The binder, an antibody Fv, covers a helix face, neighbouring strands and adjoining loops on its target, a HicB-like antitoxin domain-containing protein from Burkholderiales.

Target sequence: MDIPIVIFKDEGSVYGVSVPDIQGVHSWGDTVEDALKNVKEAITCHIETLVELGEPVEIGQSKIGDLQADPQYVGGIWALVMIDLDQRDSNP

Starting design: VH: QVQLVQSGAEVKKPGSSVKVSCKASGYSFDDKIISWVRQAPGQGLEWMGRIDPDDGDTNYAQKFQGRVTITADKSTSTAYMELSSLRSEDTAVYYCARQAASPDRDVLIDYWGQGTTVTVSS VL: QSVLTQPPSASGTPGQRVTISCSGSSSNIRFTQVNWYQQLPGTAPKLLIYDDVNRLRGVPDRFSGSKSGTSASLAISGLQSEDEADYYCAAFDISLNAGVFGGGIKLTVL

In silico complex, binder last:
Amino acid sequence: MDIPIVIFKDEGSVYGVSVPDIQGVHSWGDTVEDALKNVKEAITCHIETLVELGEPVEIGQSKIGDLQADPQYVGGIWALVMIDLDQRDSNP
Amino acid sequence: QVQLVQSGAEVKKPGSSVKVSCKASGYSFDDKIISWVRQAPGQGLEWMGRIDPDDGDTNYAQKFQGRVTITADKSTSTAYMELSSLRSEDTAVYYCARQAASPDRDVLIDYWGQGTTVTVSS
Amino acid sequence: QSVLTQPPSASGTPGQRVTISCSGSSSNIRFTQVNWYQQLPGTAPKLLIYDDVNRLRGVPDRFSGSKSGTSASLAISGLQSEDEADYYCAAFDISLNAGVFGGGIKLTVL
């Protein structure tokens, strides 16, 4: 499953990553490459946390073109990250 | 059924140390990070540090660096927080706290101990 | 002073909607998860909202969390007398490499 992510670089020293289709997922890295690796791990950990806490896993299916119109994402660099959802552990 | 049970109240003199214990039950102790949070009378919550019991890795708030030591004993499922060189402003309730299954770069606490009152007076 | 700023107090009457704010920065709220804790007088805190928006099982649905940029909010609709408590936001701070709590807000129900 390909999931849109957006990368920002503020005045700080890190690259921040937001995941518009999965609320509450955040990551960062010192380089773009680290931020991309870290966001995949953050998505996986978030899903595992939701399963452990007995919460539903909800993932949006937005198109990047629609997301780019949202003011909160202005100035971001967009990418798609592939997440293998079939490997999710649903055991409590 | 998850429980974090802390040691009893302490009265200490300035300059001494205190060591608070936190015994965990109802889950696999090695699998979850334990954080320590304190609260001075009438004040807010203050994050002190945390330990990963699996490998003993620790991280402390800069304010407590050099005075706090957080440890874990896997064989007894018990975490400890030791604060040295006590001052009157260290008078507070000290909580141990379990993080949910998440990266250690988070403050997601799903269970709290009952708190341990430490009073520092001359 | 915490890097997460909350007003010291708020008040409302039963049935009202109140919003409790938490202001931070790109070193915390913008790029980390925000969690919310309720502390009733004389008790340990308890988790209400995790990962910005997720209500913990058993928390009434009148509690909701949201985030916009470097600010997070906890909203309580249909305010009730038992909601009188202290409320804290919490997040990891990237620059400090440490957890942080907001200063807390005392909510009074009139």

Every structure and binding verdict here comes from computation, with nothing measured. Binder residues are marked heavy or light and numbered sequentially along each chain; unmarked residues belong to the target. Each variant is compared with the baseline, the best design so far.

## Light D52E

Problem: Is light D52E worth synthesizing for tighter binding?

Solution: Probably not; predicted binding looks unchanged. In CDR-L2, the aspartate hydrogen-bonds to H26 and rests against G24. The longer glutamate loses the G24 contact but keeps the bond and the negative charge, which may be what matters. The baseline stays.

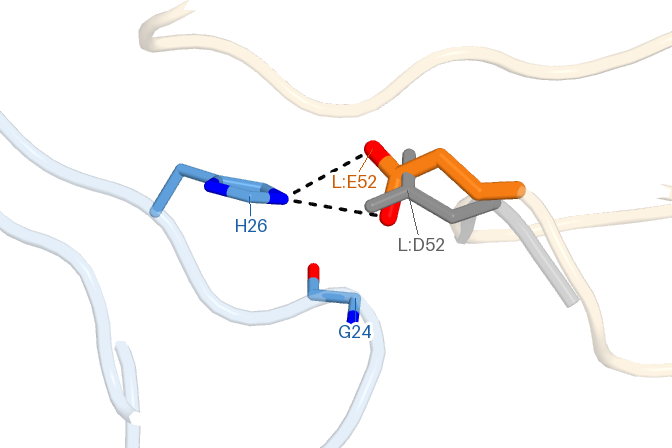
Light D52E beside G24 and H26, with the old side chain gray, the new one orange and target residues blue. Throughout, dashed lines are the polar contacts of just the one model drawn; the text follows the consensus of the predictions, so the two can differ.

## Light Q33H

Problem: Before I order light Q33H, does it hurt binding?

Solution: Yes, predicted binding suffers. This CDR-L1 glutamine lies against H26 and hydrogen-bonds to the backbone of G24 and H26. Histidine cannot be placed reliably, so it is only a guess that its ring fails to reproduce those bonds.

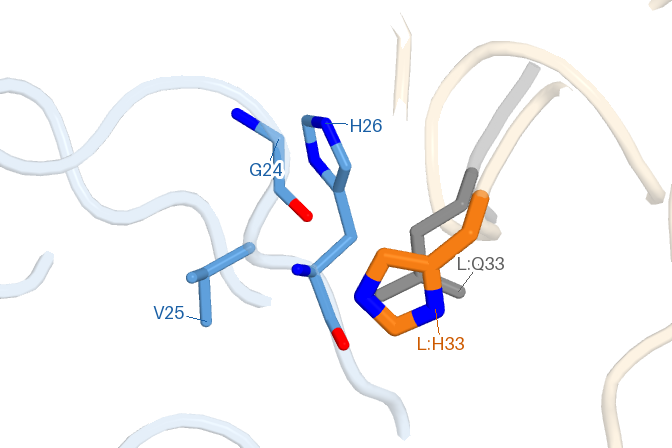
Light Q33H with G24, V25 and H26.

## Heavy P103S

Problem: What does heavy P103S do to binding?

Solution: It strengthens predicted binding and joins the baseline. Both residues contact C45 from CDR-H3, while new packing appears between heavy K32 and E52 and between light R30 and D10. Removing proline's backbone constraint may let the binder settle more comfortably.

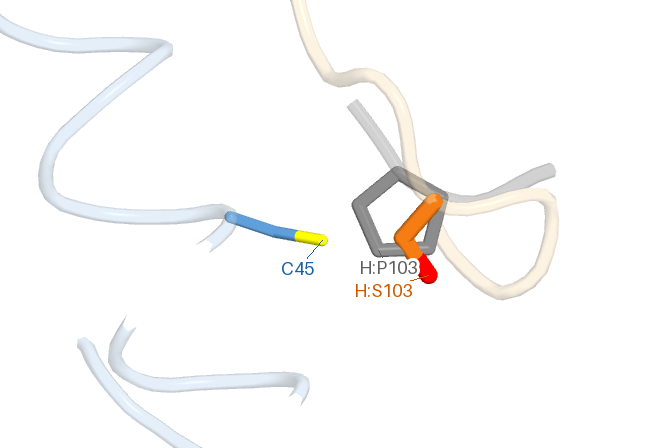
Heavy P103S beside C45.

## Light R57K

Problem: Would light R57K make the binder better?

Solution: Probably not; modelled binding looks unchanged. The CDR-L2 arginine makes backbone hydrogen bonds with G54 and E55, whereas lysine only grazes E55. Those bonds apparently contribute little, and the baseline is kept.

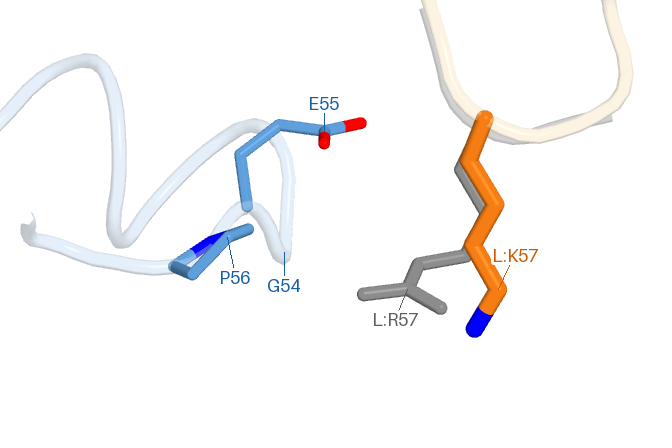
Light R57K with G54, E55 and P56.

## Light F92I

Problem: Does light F92I outperform the baseline?

Solution: Yes, it is predicted to bind better and is carried forward. Both side chains meet W28 from CDR-L3, but the smaller isoleucine may fit its indole ring better. Elsewhere, light D52 gains packing with G24, while heavy K32 loses it with E52 and light Y50 with E55.

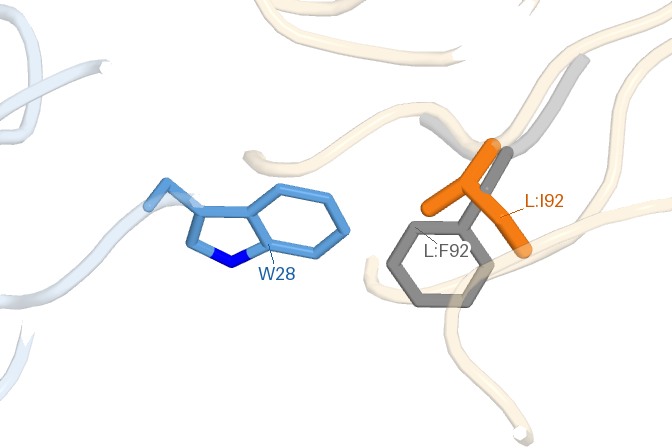
Light F92I beside W28.

## Heavy A101Y

Problem: Could you say whether heavy A101Y is favourable for binding?

Solution: It is predicted to be unfavourable. The CDR-H3 alanine only brushes C45 and T49; tyrosine presses against both and H46, to which it also hydrogen-bonds. However, the salt bridge from heavy R98 to E52 and the contact of heavy S103 with C45 disappear. The bulky ring may displace its own loop.

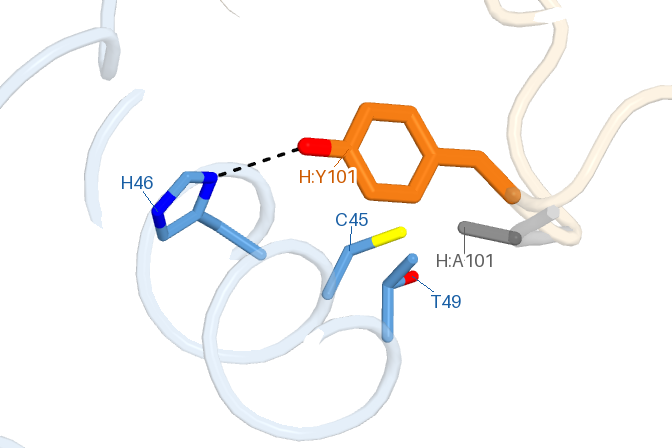
Heavy A101Y with C45, H46 and T49.

## Light F31R

Problem: If I want tighter binding, is light F31R worth making?

Solution: No, it is expected to bind worse. The CDR-L1 phenylalanine covers F8, D10 and G16. Arginine still meets F8 and G16 and forms a salt bridge with D10, but hydrogen bonds from light S26 to D10 and light Q33 to H26 are lost. The new charge pair seems not to repay that disturbance.

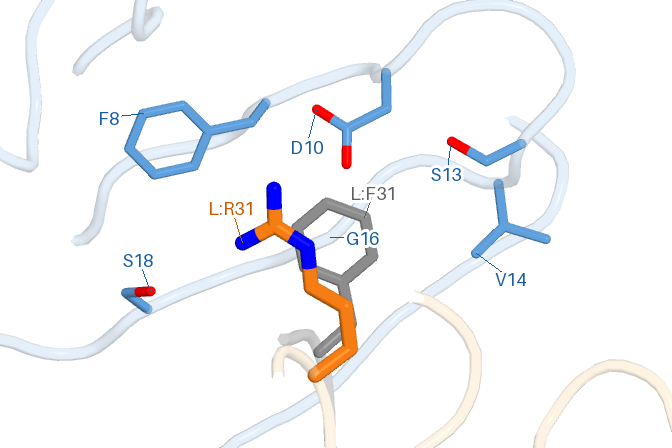
Light F31R among target residues including F8, D10 and G16.

## Light F31P

Problem: Before light F31P goes on the order sheet, does it harm binding?

Solution: Yes, computed binding suffers badly. Proline gives up the aromatic packing and merely skims F8, H26, S27 and W28. Together with the arginine result, this suggests that the patch prefers a broad, nonpolar ring.

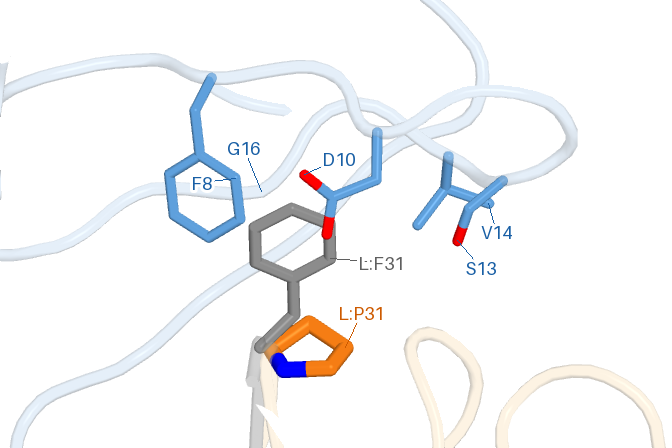
Light F31P with F8, D10, S13, V14 and G16.

## Light T32N

Problem: What does light T32N do to binding?

Solution: It greatly weakens predicted binding. Threonine in CDR-L1 sits against W28, which the more polar asparagine hardly reaches. Light I92 also loses W28 and light F31 loses F8, so threonine may help seat its neighbours.

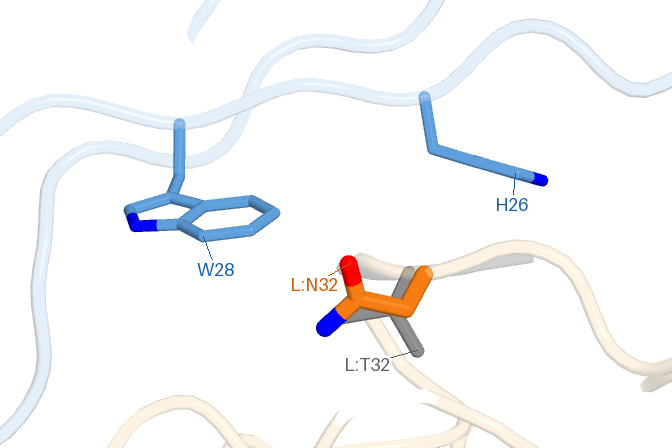
Light T32N with H26 and W28.

## Heavy K32R

Problem: Would heavy K32R improve the binder?

Solution: Probably not; it looks far worse in the prediction. Either residue forms a salt bridge from CDR-H1 to E52, and the only contact lost is between heavy D110 and L53. The contacts do not explain so large a drop.

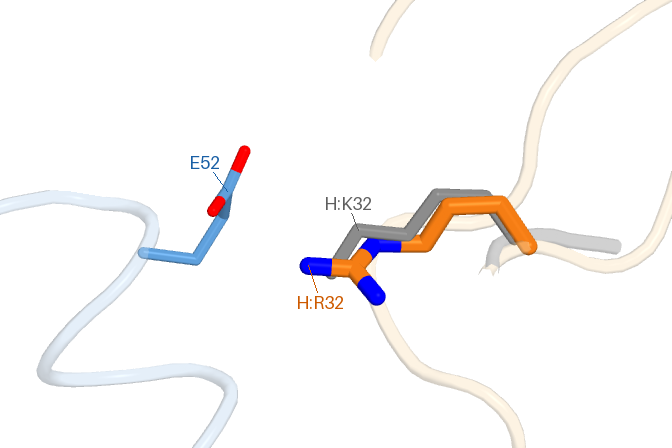
Heavy K32R beside E52.

## Light Q33Y

Problem: Does light Q33Y bind better than the baseline?

Solution: No, it is predicted to underperform. Tyrosine lies along G24, V25 and H26 and keeps the H26 backbone bond, but lacks glutamine's bond to G24. Light D51 also loses touch with G24. Since histidine fares worse too, a slender amide probably suits this loop better than a ring.

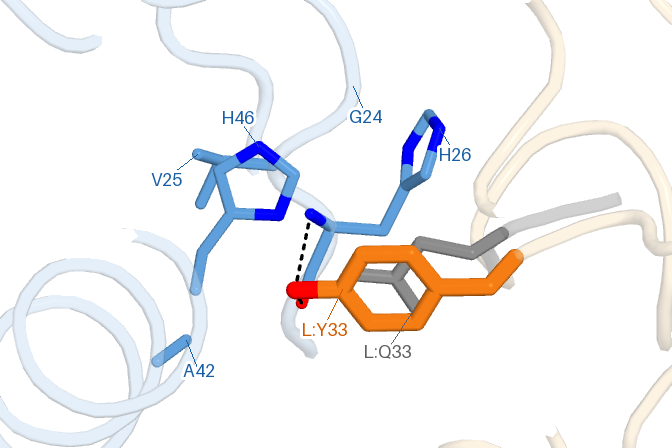
Light Q33Y with G24, V25, H26, A42 and H46.

## Light T32I

Problem: May I ask whether light T32I is a favourable substitution?

Solution: It is computed to be strongly unfavourable. Isoleucine branches like threonine, yet makes only glancing contact with H26 and W28, and light I92 again parts from W28. With polar and nonpolar replacements both faring badly, threonine's compact shape or its hydroxyl may be needed.

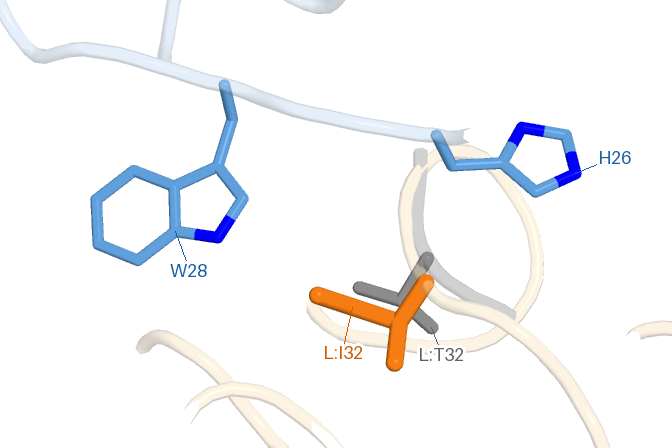
Light T32I with H26 and W28.

## Light D52N

Problem: Is light D52N worth synthesizing to tighten binding?

Solution: No, it is expected to bind far worse. Asparagine keeps the H26 hydrogen bond and loses the G24 contact, as the tolerated glutamate does on an earlier baseline. It also removes the negative charge, the likeliest reason for the difference.

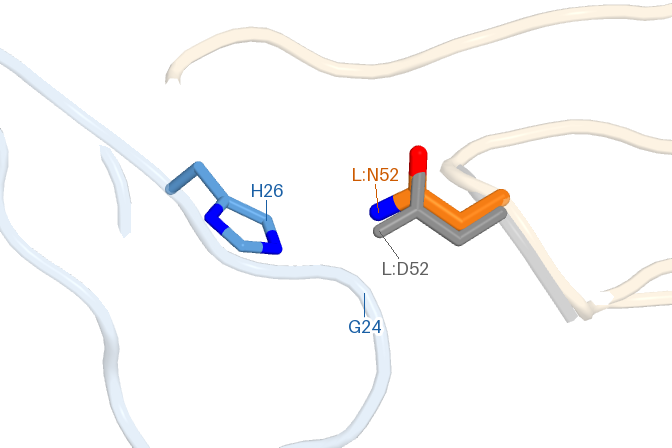
Light D52N with G24 and H26.

## Light N54Y

Problem: Before I order light N54Y, does it hurt binding?

Solution: No, it greatly helps predicted binding and enters the baseline. The CDR-L2 asparagine scarcely reaches Q23 and H46. Tyrosine nestles against Q23, H46, L50 and E55, hydrogen-bonding to H46 and the Q23 backbone. Bridging loop and helix appears to outweigh losses elsewhere, including the bond from light Q33 to H26.

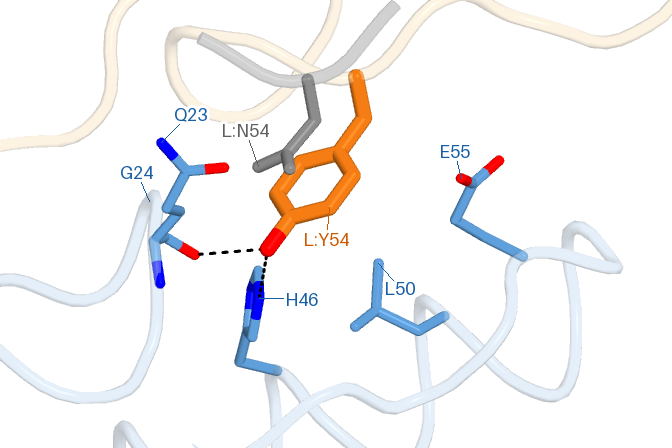
Light N54Y with Q23, G24, H46, L50 and E55.

## Light L56I

Problem: How does light L56I affect binding?

Solution: Predicted binding holds steady. The CDR-L2 leucine has no lasting target contact, while isoleucine reaches L53. The salt bridge from heavy R98 to E52 is lost, perhaps cancelling that gain. The baseline keeps leucine.

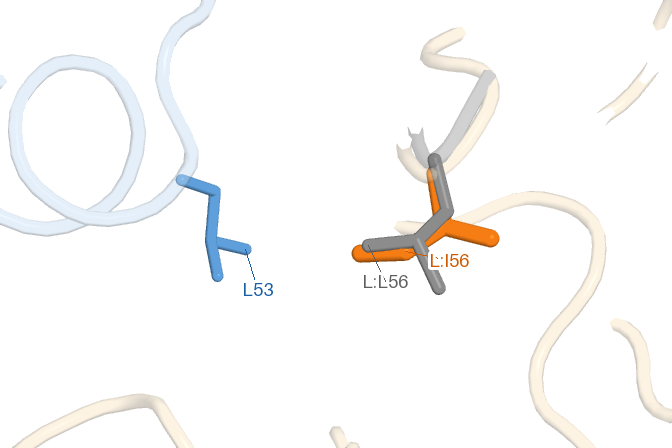
Light L56I beside L53.

## Light R57Y

Problem: Would light R57Y make a better binder?

Solution: Probably not; computed binding is about the same. Arginine now touches G54 and hydrogen-bonds to its backbone, while tyrosine makes no consistent contact. As with lysine, these interactions seem dispensable. The baseline stands.

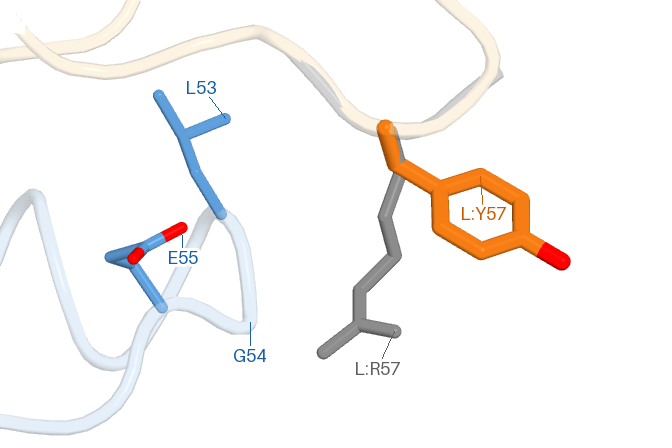
Light R57Y with L53, G54 and E55.

## Light Y54R

Problem: Does light Y54R outperform the baseline?

Solution: No, it underperforms in the prediction. Arginine retains the Q23 backbone bond and lies against H46 and L50, but loses the H46 hydrogen bond and the packing with Q23 and E55. A flexible, charged chain probably fills this space less well than tyrosine.

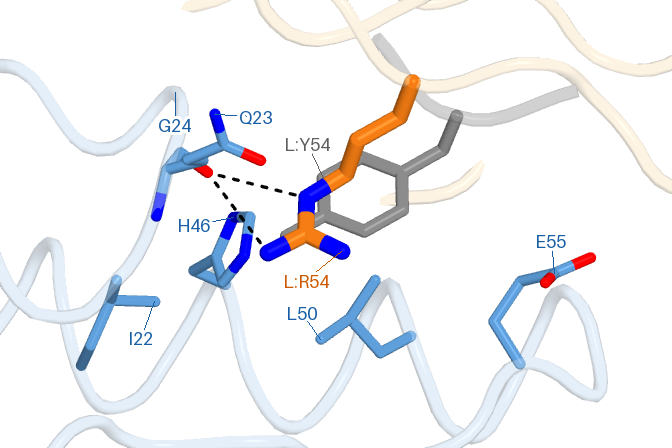
Light Y54R among target residues including Q23, H46, L50 and E55.

## Light Y50R

Problem: Could you tell me whether light Y50R favours binding?

Solution: It is predicted to be highly unfavourable. This framework tyrosine covers L50 and L53, whereas arginine only brushes T49 and L53. Heavy K32 and heavy R98 both lose their salt bridges with E52. Placing a charge by these leucines may unseat the binder along the helix.

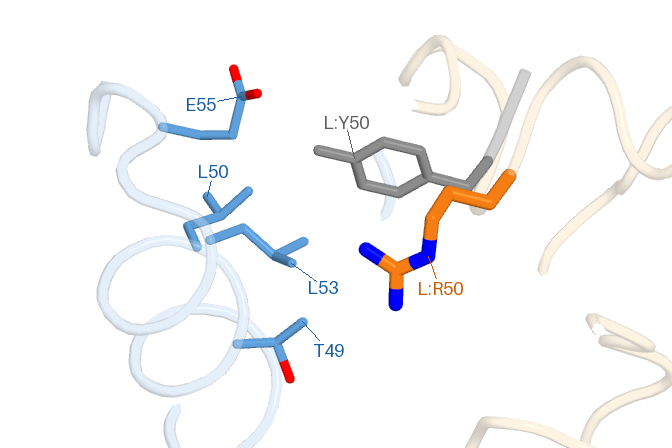
Light Y50R with T49, L50, L53 and E55.

## What the target wants

The best design combines heavy P103S + light F92I + light N54Y. It is predicted to bind far better than the start, with a confidently modelled interface.

Final design: VH: QVQLVQSGAEVKKPGSSVKVSCKASGYSFDDKIISWVRQAPGQGLEWMGRIDPDDGDTNYAQKFQGRVTITADKSTSTAYMELSSLRSEDTAVYYCARQAASSDRDVLIDYWGQGTTVTVSS VL: QSVLTQPPSASGTPGQRVTISCSGSSSNIRFTQVNWYQQLPGTAPKLLIYDDVYRLRGVPDRFSGSKSGTSASLAISGLQSEDEADYYCAAIDISLNAGVFGGGIKLTVL

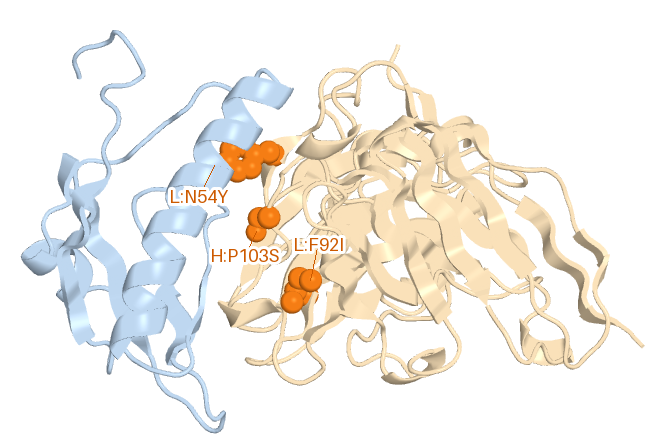
The whole final complex, with the target pale blue, the binder pale orange and side chains that differ from the start as orange spheres.

Along the target's helix, the predictions favour two tyrosines: light Y50 over L50 and L53, and light Y54 linking H46 to the Q23 loop. Heavy K32 and heavy R98 pair with E52, with lysine strongly preferred to arginine at the former. Near C45, they favour small residues, heavy A101 and heavy S103.

Across the strands and loops, they favour aromatic light F31 over F8 and G16, with compact light T32 and aliphatic light I92 against W28. Beside G24 and H26, the preference is for the amide of light Q33 and an acidic side chain at light position 52. Light positions 56 and 57 tolerate the substitutions tried.

The predictions argue against swapping the interface rings at light positions 31, 50 and 54 for arginine, putting proline at light F31, forcing rings into heavy A101 or light Q33, enlarging light T32, or neutralizing light D52. Even a conservative substitution can be costly here, and each new contact needs weighing against those it displaces.